Mutations in a minibinder against a DUF2623 domain-containing protein

The target is a DUF2623 domain-containing protein from Gammaproteobacteria.

Target sequence: MENHFGKGLMAGLQASYADTATHAANFCADYERGFVLGYSHRMFEKTGDRQLSAWEAGILTRRYGLERDWVMDFFKEGNSSTAQRYFMAGYRLES

Starting binder sequence: MSKKEKKKLLKDLKKLRKKIKKFLKKKLSKEEAIKEAIKIAKEFLSLVGELDPDLAKVIQYIIKKIAQGKVKAYAKILKLLIESSIKEVKAA

Co-folded model of the target and the binder:
């Protein structure tokens, strides 16, 4: 049994840079979803900037061709949509 | 893994998915939330840790972060990990 999402998550939590060439060649969608969330969360832990981390997750979600709503739903915070709006800004910029 | 073992593992993982979903809806003190989230994570580790040693490392990392007080973000991640494990076991 292999949890590809979990492997991607750890890779993202430890990554200094996102590498699209490596992702395109070697990874499934579950891994890439994990990577996006791990990378975004590491950025939030390092900077304290939730909006920037959501924005970066939007960029990577578009770049990797991932299902937008699945990743964006992670950034829902009670009744607040602020992080989701920044996610969408990044997602649309990468277009 | 036998069909019987797979069926039991799926049943246990689905029960655990229900627990984490209920946990995320609860209004708990920070101390209570830490305790309950760690209990769920340790149960997940006991179910899958020997079957997937890399996942065991991820779960242990999450337990550490929850113990540091980062409960909400890592409990949401834990739910996604449990859901991913259900998917992988069904596909096996």
């Amino acid at each position: 049994m292999e949890n590809h999402f979990g492997k991607g998550l750890m890779a993202g939590l430890q990554a200094s840079y996102a590498d699209t060439a490596t992702h395109a060649a070697n990874f499934c969608a579950d891994y890439e979803r994990g990577f996006v969330l791990g990378y975004s969360h590491r950025m939030f832990e390092k900077t304290g900037d939730r909006q920037l981390s959501a924005w970066e997750a939007g960029i990577l979600t578009r770049r990797y061709g991932l299902e937008r709503d699945w990743v964006m739903d992670f950034f829902k915070e009670g009744n607040s949509s602020t992080a989701q709006r920044y996610f969408m800004a990044g997602y649309r910029l990468e277009s | 893994m036998s069909k019987k073992e797979k069926k039991k593992l799926l049943k246990d993982l689905k029960k655990l998915r229900k627990k984490i979903k209920k946990f995320l809806k609860k209004k708990l003190s920070k101390e209570e939330a830490i305790k309950e989230a760690i209990k769920i994570a340790k149960e997940f580790l006991s179910l899958v840790g020997e079957l997937d040693p890399d996942l065991a490392k991820v779960i242990q990392y999450i337990i550490k972060k929850i113990a540091q007080g980062k409960v909400k973000a890592y409990a949401k991640i834990l739910k996604l990990l449990i859901e991913s494990s259900i998917k992988e076991v069904k596909a096996a």

All structures and binding effects are computed by a model rather than measured.

The first step pairs Ser85Asp with Glu88Gln in the binder's fourth helix, and is expected to weaken binding. In the starting design, Ser85 hydrogen-bonds to target Asn3, while Glu88 rests against target Glu2, near the like charge of target Asp30. The mutant cannot be placed reliably on the target, so contacts do not explain the loss, and neither mutation can be blamed alone.

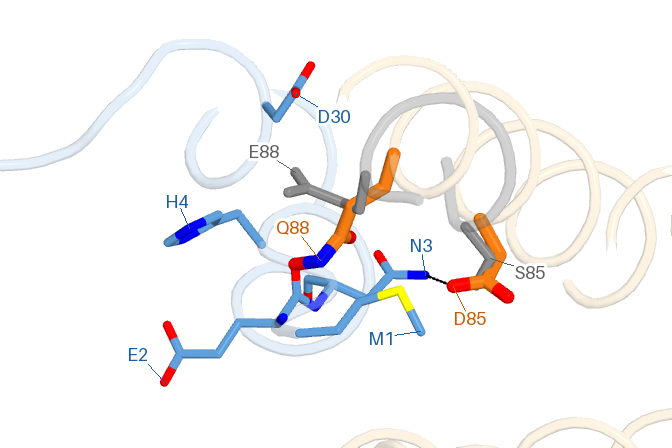
Ser85Asp and Glu88Gln near target Glu2, Asn3 and Asp30, with old side chains in gray, new ones in orange and target residues in blue. Dashes in these pictures mark polar contacts in a single prediction; some don't hold up in repeat predictions, and the text doesn't count them.

Glu88Arg likely makes the binder far looser than the starting design. A positive charge might seem suited to target Glu2 and Asp30, but no dependable binding geometry emerges and the cause is unclear.

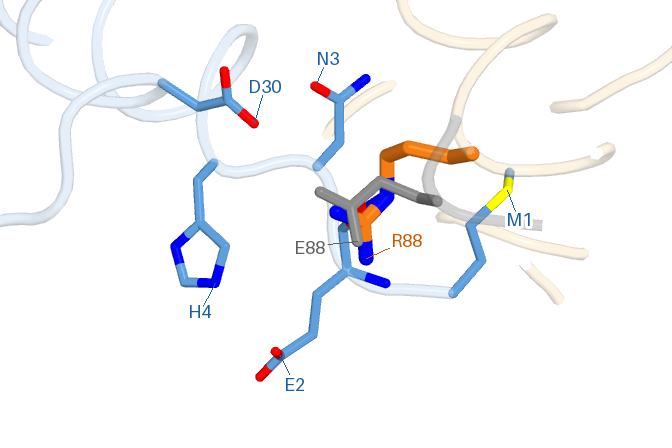
Glu88Arg beside target Glu2, His4 and Asp30.

When Leu55Phe is applied in the third helix, contact with the target should weaken greatly. Leu55 lies against target Asn3, where a ring may be too bulky, although the modelled complex is too uncertain to show this. The starting design remains the best so far.

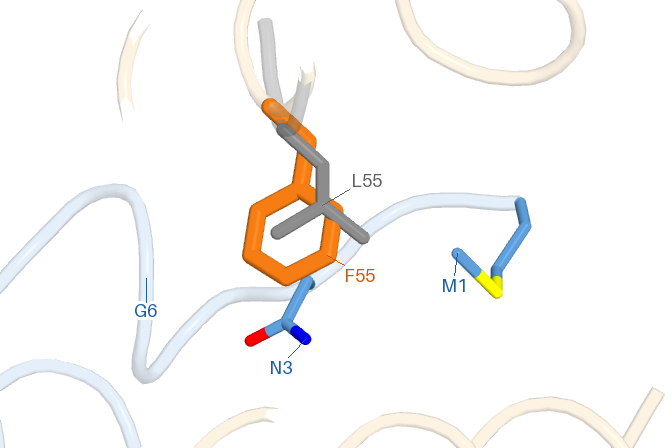
Leu55Phe with target Met1, Asn3 and Gly6.

Against the target, Glu88Tyr makes for a better predicted binder. The tyrosine packs against target Met1, Asn3 and His4, and replaces the repulsion from target Asp30 with a hydrogen bond. Binder Leu51 also gains a backbone-to-backbone hydrogen bond with target Met1. Relief of the charge clash and a firmer hold on the target's N-terminus plausibly outweigh the contacts lost elsewhere. The mutation is carried forward.

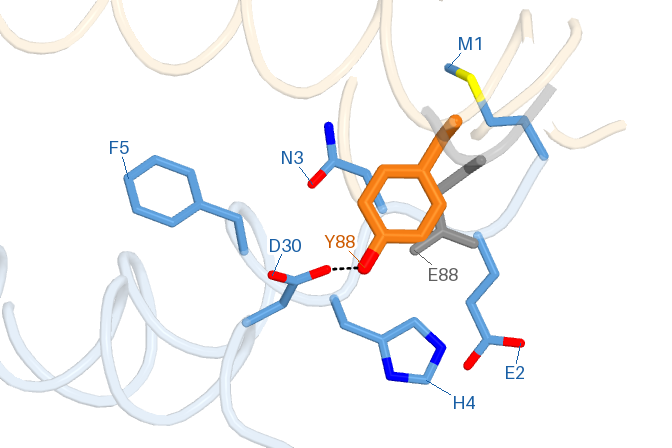
Glu88Tyr among target Met1, Asn3, His4 and Asp30.

Introducing Val89Met in the fourth helix gives a predicted decline in binding from the best design so far. Val89 only grazes target Met1, whereas methionine packs against it, but the backbone bond from binder Leu51 disappears. The added packing may shift the target's terminus out of a better position.

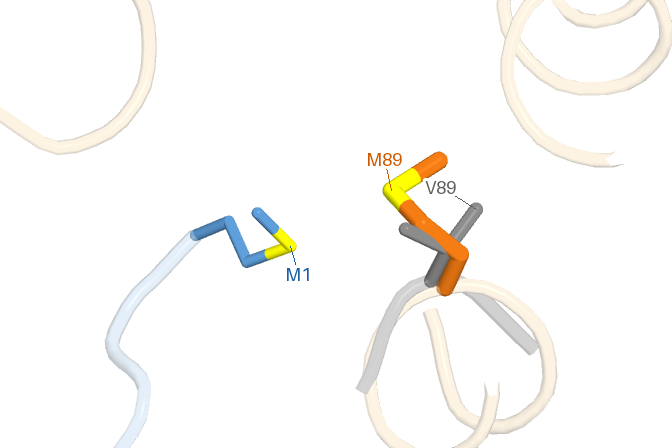
Val89Met next to target Met1.

Ser84Ala, in the same helix, is expected to weaken binding sharply. Alanine still touches target Phe5 but lacks the hydroxyl that bonds to target Asn3. The hydrogen bonds from binder Leu51 to target Met1 and from binder Tyr74 to target His41 also go, suggesting that this small polar residue helps align the wider interface.

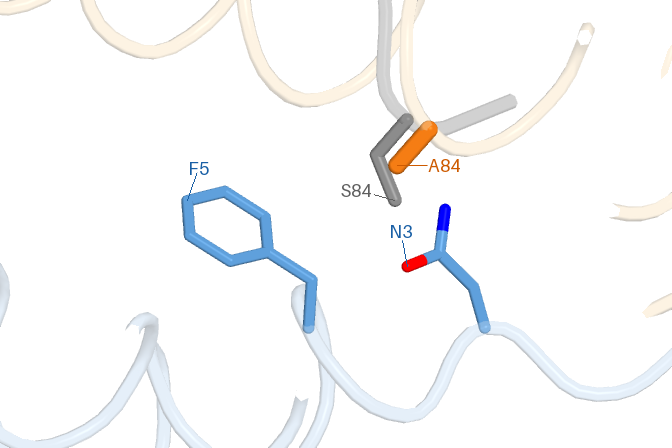
Ser84Ala with target Asn3 and Phe5.

Asp52Ser, in the loop after the second helix, likely makes the binder looser than the best design so far. Aspartate packs against target Met1 and hydrogen-bonds to the backbone of target Asn3. Serine bonds to the backbone of target Met1 instead, and may be too short to span both residues.

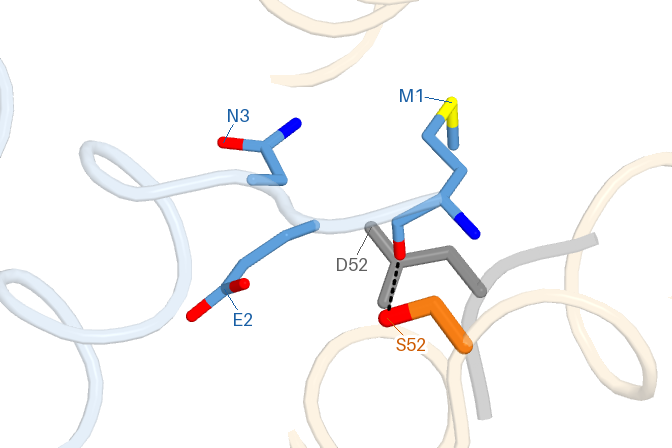
Asp52Ser alongside target Met1, Glu2 and Asn3.

When Val48Ile is applied in the second helix, contact with the target should weaken. Valine sits against target Met1, but the larger isoleucine makes no lasting contact. Target Met1 now meets binder Val89 and loses its bond to binder Leu51 and its packing with binder Asp52. This site appears to have little room for an extra carbon.

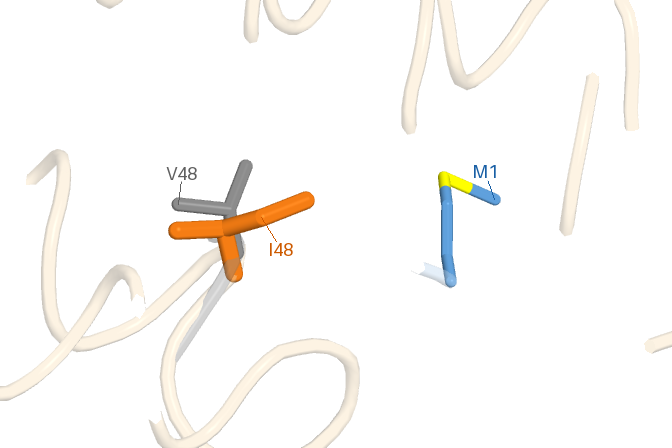
Val48Ile near target Met1.

Lys70Tyr, in the loop before the fourth helix, makes for a better binder in the prediction. A salt bridge to target Glu45 gives way to ring packing on the same residue. Binder Lys65, Ile77 and Leu80 gain packing against target Glu45, Leu37 and Trp70, respectively, although binder Tyr74 loses its hydrogen bond to target His41. The charge may be dispensable because binder Lys65 already pairs with that glutamate. Tyr70 joins Tyr88 in the best design so far.

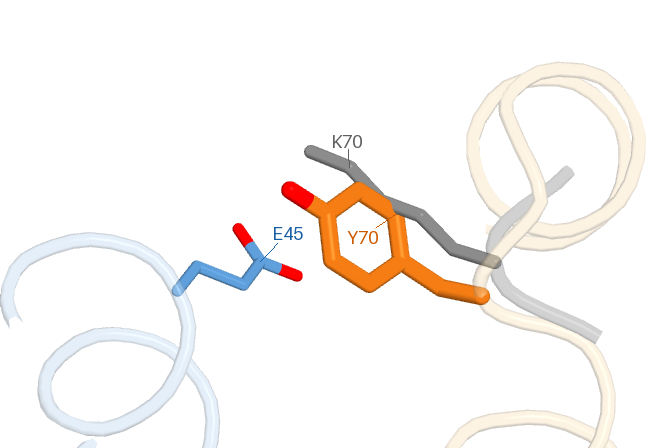
Lys70Tyr beside target Glu45.

Introducing Ile77Phe in the fourth helix together with Ala92Met at the C-terminus brings a large improvement in computed binding. Phe77 contacts the same target residues as isoleucine, namely Leu9, Leu37, His41 and Phe74, and its ring may fill this mostly hydrophobic patch more completely. Met92 just brushes target Met1, where alanine had no stable contact. Binder Leu51 gains packing on target Met1, while binder Lys65, Tyr70 and Tyr74 lose theirs on target Glu45. The effects of the two mutations cannot be separated, and both are carried forward.

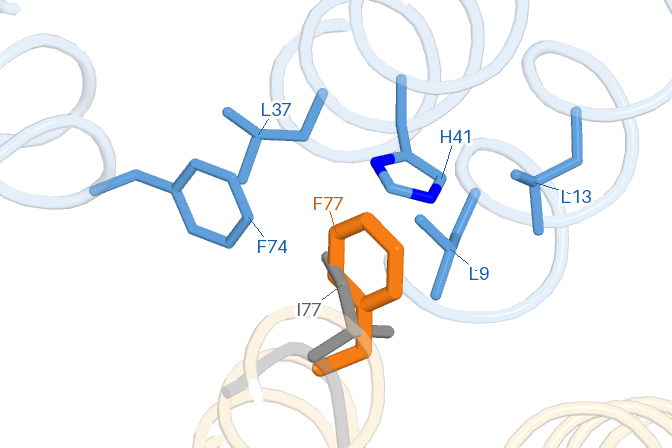
Ile77Phe among target Leu9, Leu13, Leu37, His41 and Phe74.

Tyr88Asn is expected to weaken binding relative to this new design. Asparagine hydrogen-bonds to the backbone of target Glu2 but gives up the ring's packing and the bond to target Asp30. Binder Leu51 again loses its backbone bond, and the new polar contact apparently does not compensate.

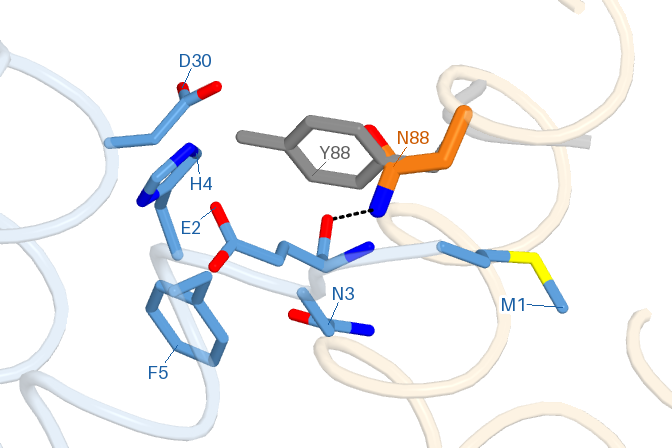
Tyr88Asn with target Met1, Glu2, Asn3, His4 and Asp30.

Ser85Asp, now on its own, likely makes the binder looser than the best design so far. The serine's hydrogen bond to target Asn3 becomes a glancing contact, and binder Val48, Leu51 and Asp52 lose interactions with the target's N-terminal residues. A larger, charged group seems to fit poorly in this network.

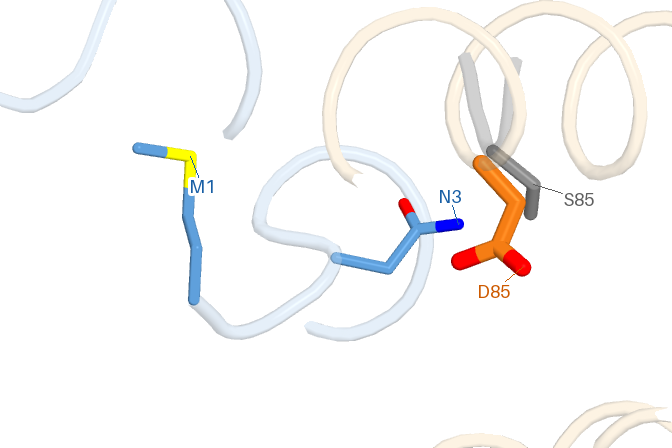
Ser85Asp near target Met1 and Asn3.

When Asp54Glu is applied in the third helix, binding should persist about unchanged. The salt bridge to target Lys7 fades to a marginal contact, which suggests that the exact pairing matters little, at least while the negative charge remains. Asp54 is retained.

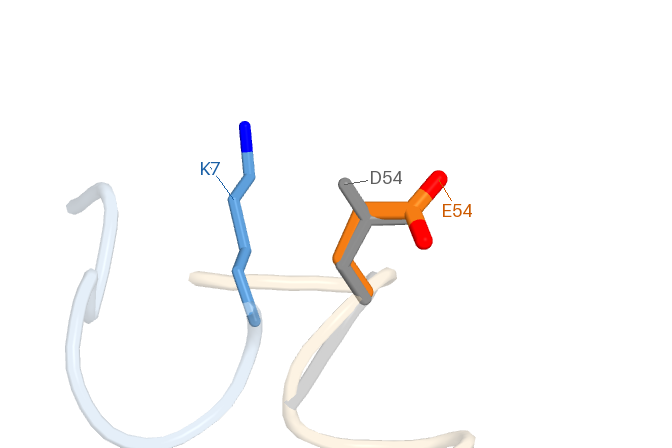
Asp54Glu next to target Lys7.

Together, Tyr70Lys and Tyr88Ala make for an essentially unchanged predicted binder. Tyr70 has no persistent target contact in the best design so far, and lysine restores the salt bridge to target Glu45. Ala88 keeps only the packing on target Met1, but binder Leu55 and Leu81 regain contact with target Asn3 and, unlike with Asn88, the Leu51 backbone bond survives. Gains may offset losses, or both tyrosines may matter less in this background. The pair is not adopted.

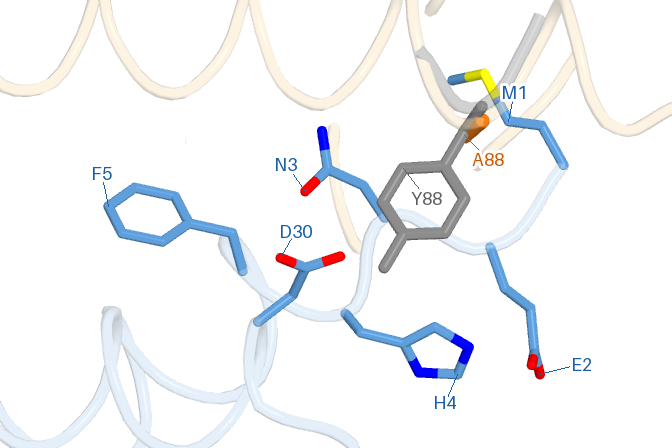
Tyr88Ala with target Met1, Asn3, His4 and Asp30.

Introducing Leu16Ala in the first helix produces no clear shift in modelled binding. Neither side chain engages the target steadily, consistent with a position outside the interface, and Leu16 stays.

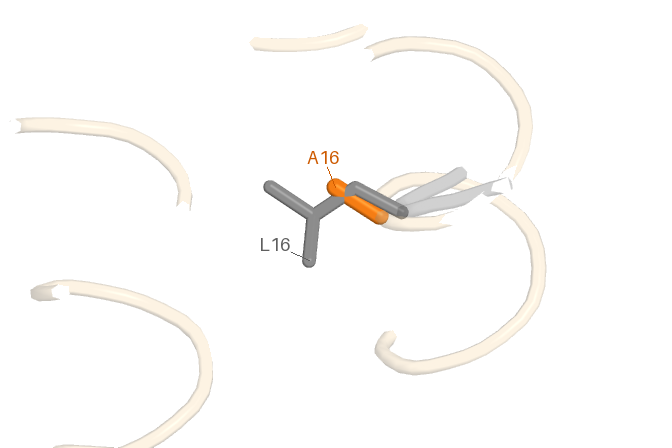
Leu16Ala, with no target residue close enough to be drawn.

Ser2Asn, near the binder's own N-terminus, is expected to leave binding about as it is. Neither residue makes a sustained contact with the target. Binder Ser84 gains packing on target Phe5 without evident benefit, and the mutation is not kept.

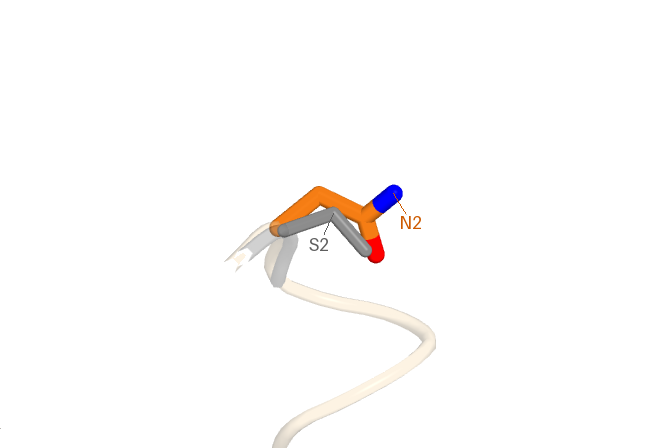
Ser2Asn, with no target residue near enough to appear.

Leu81Trp, in the fourth helix, likely makes the binder far looser than the best design so far. Leucine packs against the hydrophobic target residues Phe5 and Leu9. Tryptophan keeps the former, leaves the latter and presses on target Gly6 and Asn3, hydrogen-bonding to the asparagine. Binder Asp52 abandons target Met1 and Asn3 for a salt bridge with target Lys7, and the Leu51 backbone bond breaks. Despite its new contacts, the bulky ring appears to dislodge the target's N-terminus.

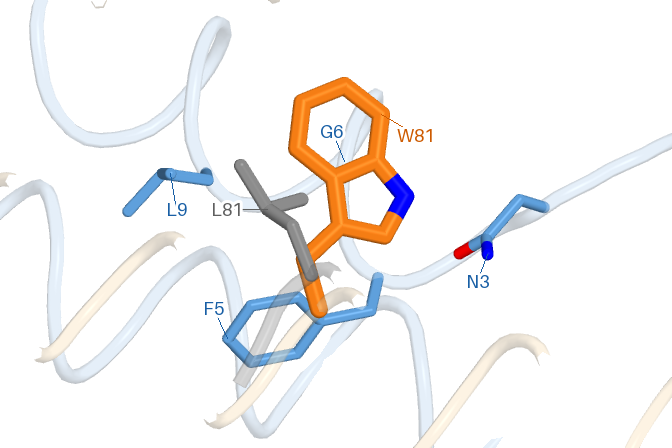
Leu81Trp among target Asn3, Phe5, Gly6 and Leu9.

When Leu55Phe is applied again, now to the best design so far, contact with the target should weaken. Leucine only skims target Met1 and Asn3, whereas phenylalanine packs against both and against target Gly6. However, binder Leu51 loses its packing on target Met1, and binder Asp54 its salt bridge to target Lys7. Crowding by the ring would fit the outcome in both backgrounds.

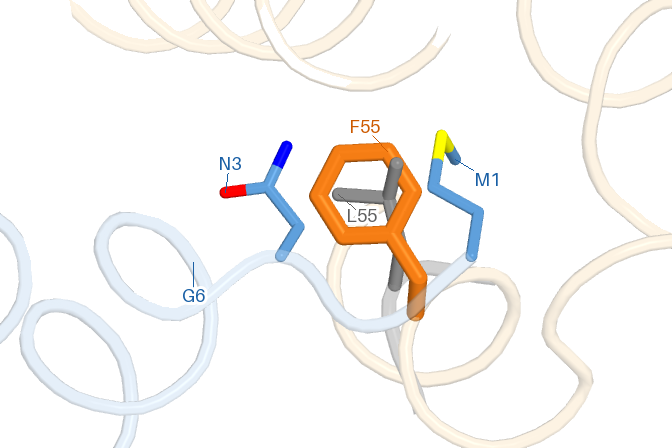
Leu55Phe beside target Met1, Asn3 and Gly6.

The best design overall carries Lys70Tyr, Ile77Phe, Glu88Tyr and Ala92Met. It is predicted to bind far better than the starting design, and its interface is modelled with confidence.

Final binder sequence: MSKKEKKKLLKDLKKLRKKIKKFLKKKLSKEEAIKEAIKIAKEFLSLVGELDPDLAKVIQYIIKKIAQGYVKAYAKFLKLLIESSIKYVKAM

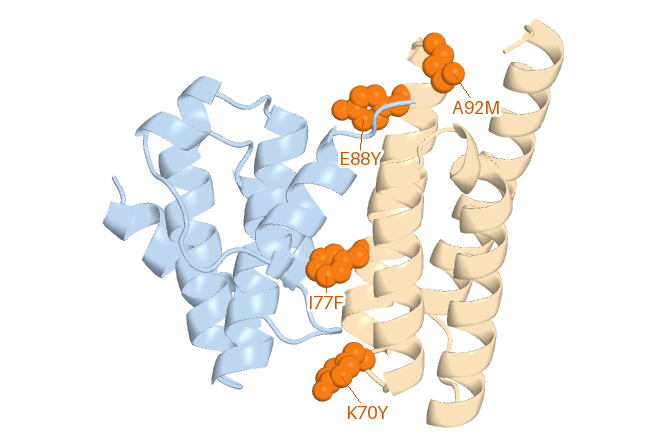
The final complex, with the target in pale blue, the binder in pale orange and the side chains that differ from the start as orange spheres.

The predictions favor a binder that covers the target's hydrophobic helical face. Binder Phe77, Leu80 and Leu81 together meet target Phe5, Leu9, Leu37, His41, Trp70 and Phe74, although the gain with Phe77 is seen only alongside Met92. Binder Val58 and Tyr61 extend this surface to target Met10 and Leu13. Around it, binder Lys65 and Tyr74 engage target Glu45, binder Lys76 bonds to the target backbone, and binder Lys87 pairs with target Asp30. These flanking positions and Leu80 are untested by mutation.

The predictions also favor a close fit around the target's N-terminus, with Val48, Leu51 and Asp52 holding target Met1 and the small hydroxyl side chains of Ser84 and Ser85 bonding to target Asn3. Every step that loses the Leu51 backbone bond is predicted to bind worse. Binder position 88 prefers tyrosine to glutamate, arginine or asparagine, though alanine is tolerated together with Lys70. The changes to avoid are extra bulk at binder positions 48, 55, 81 and 89, a shorter side chain at 52, loss of the hydroxyl at 84 and a negative charge at 85.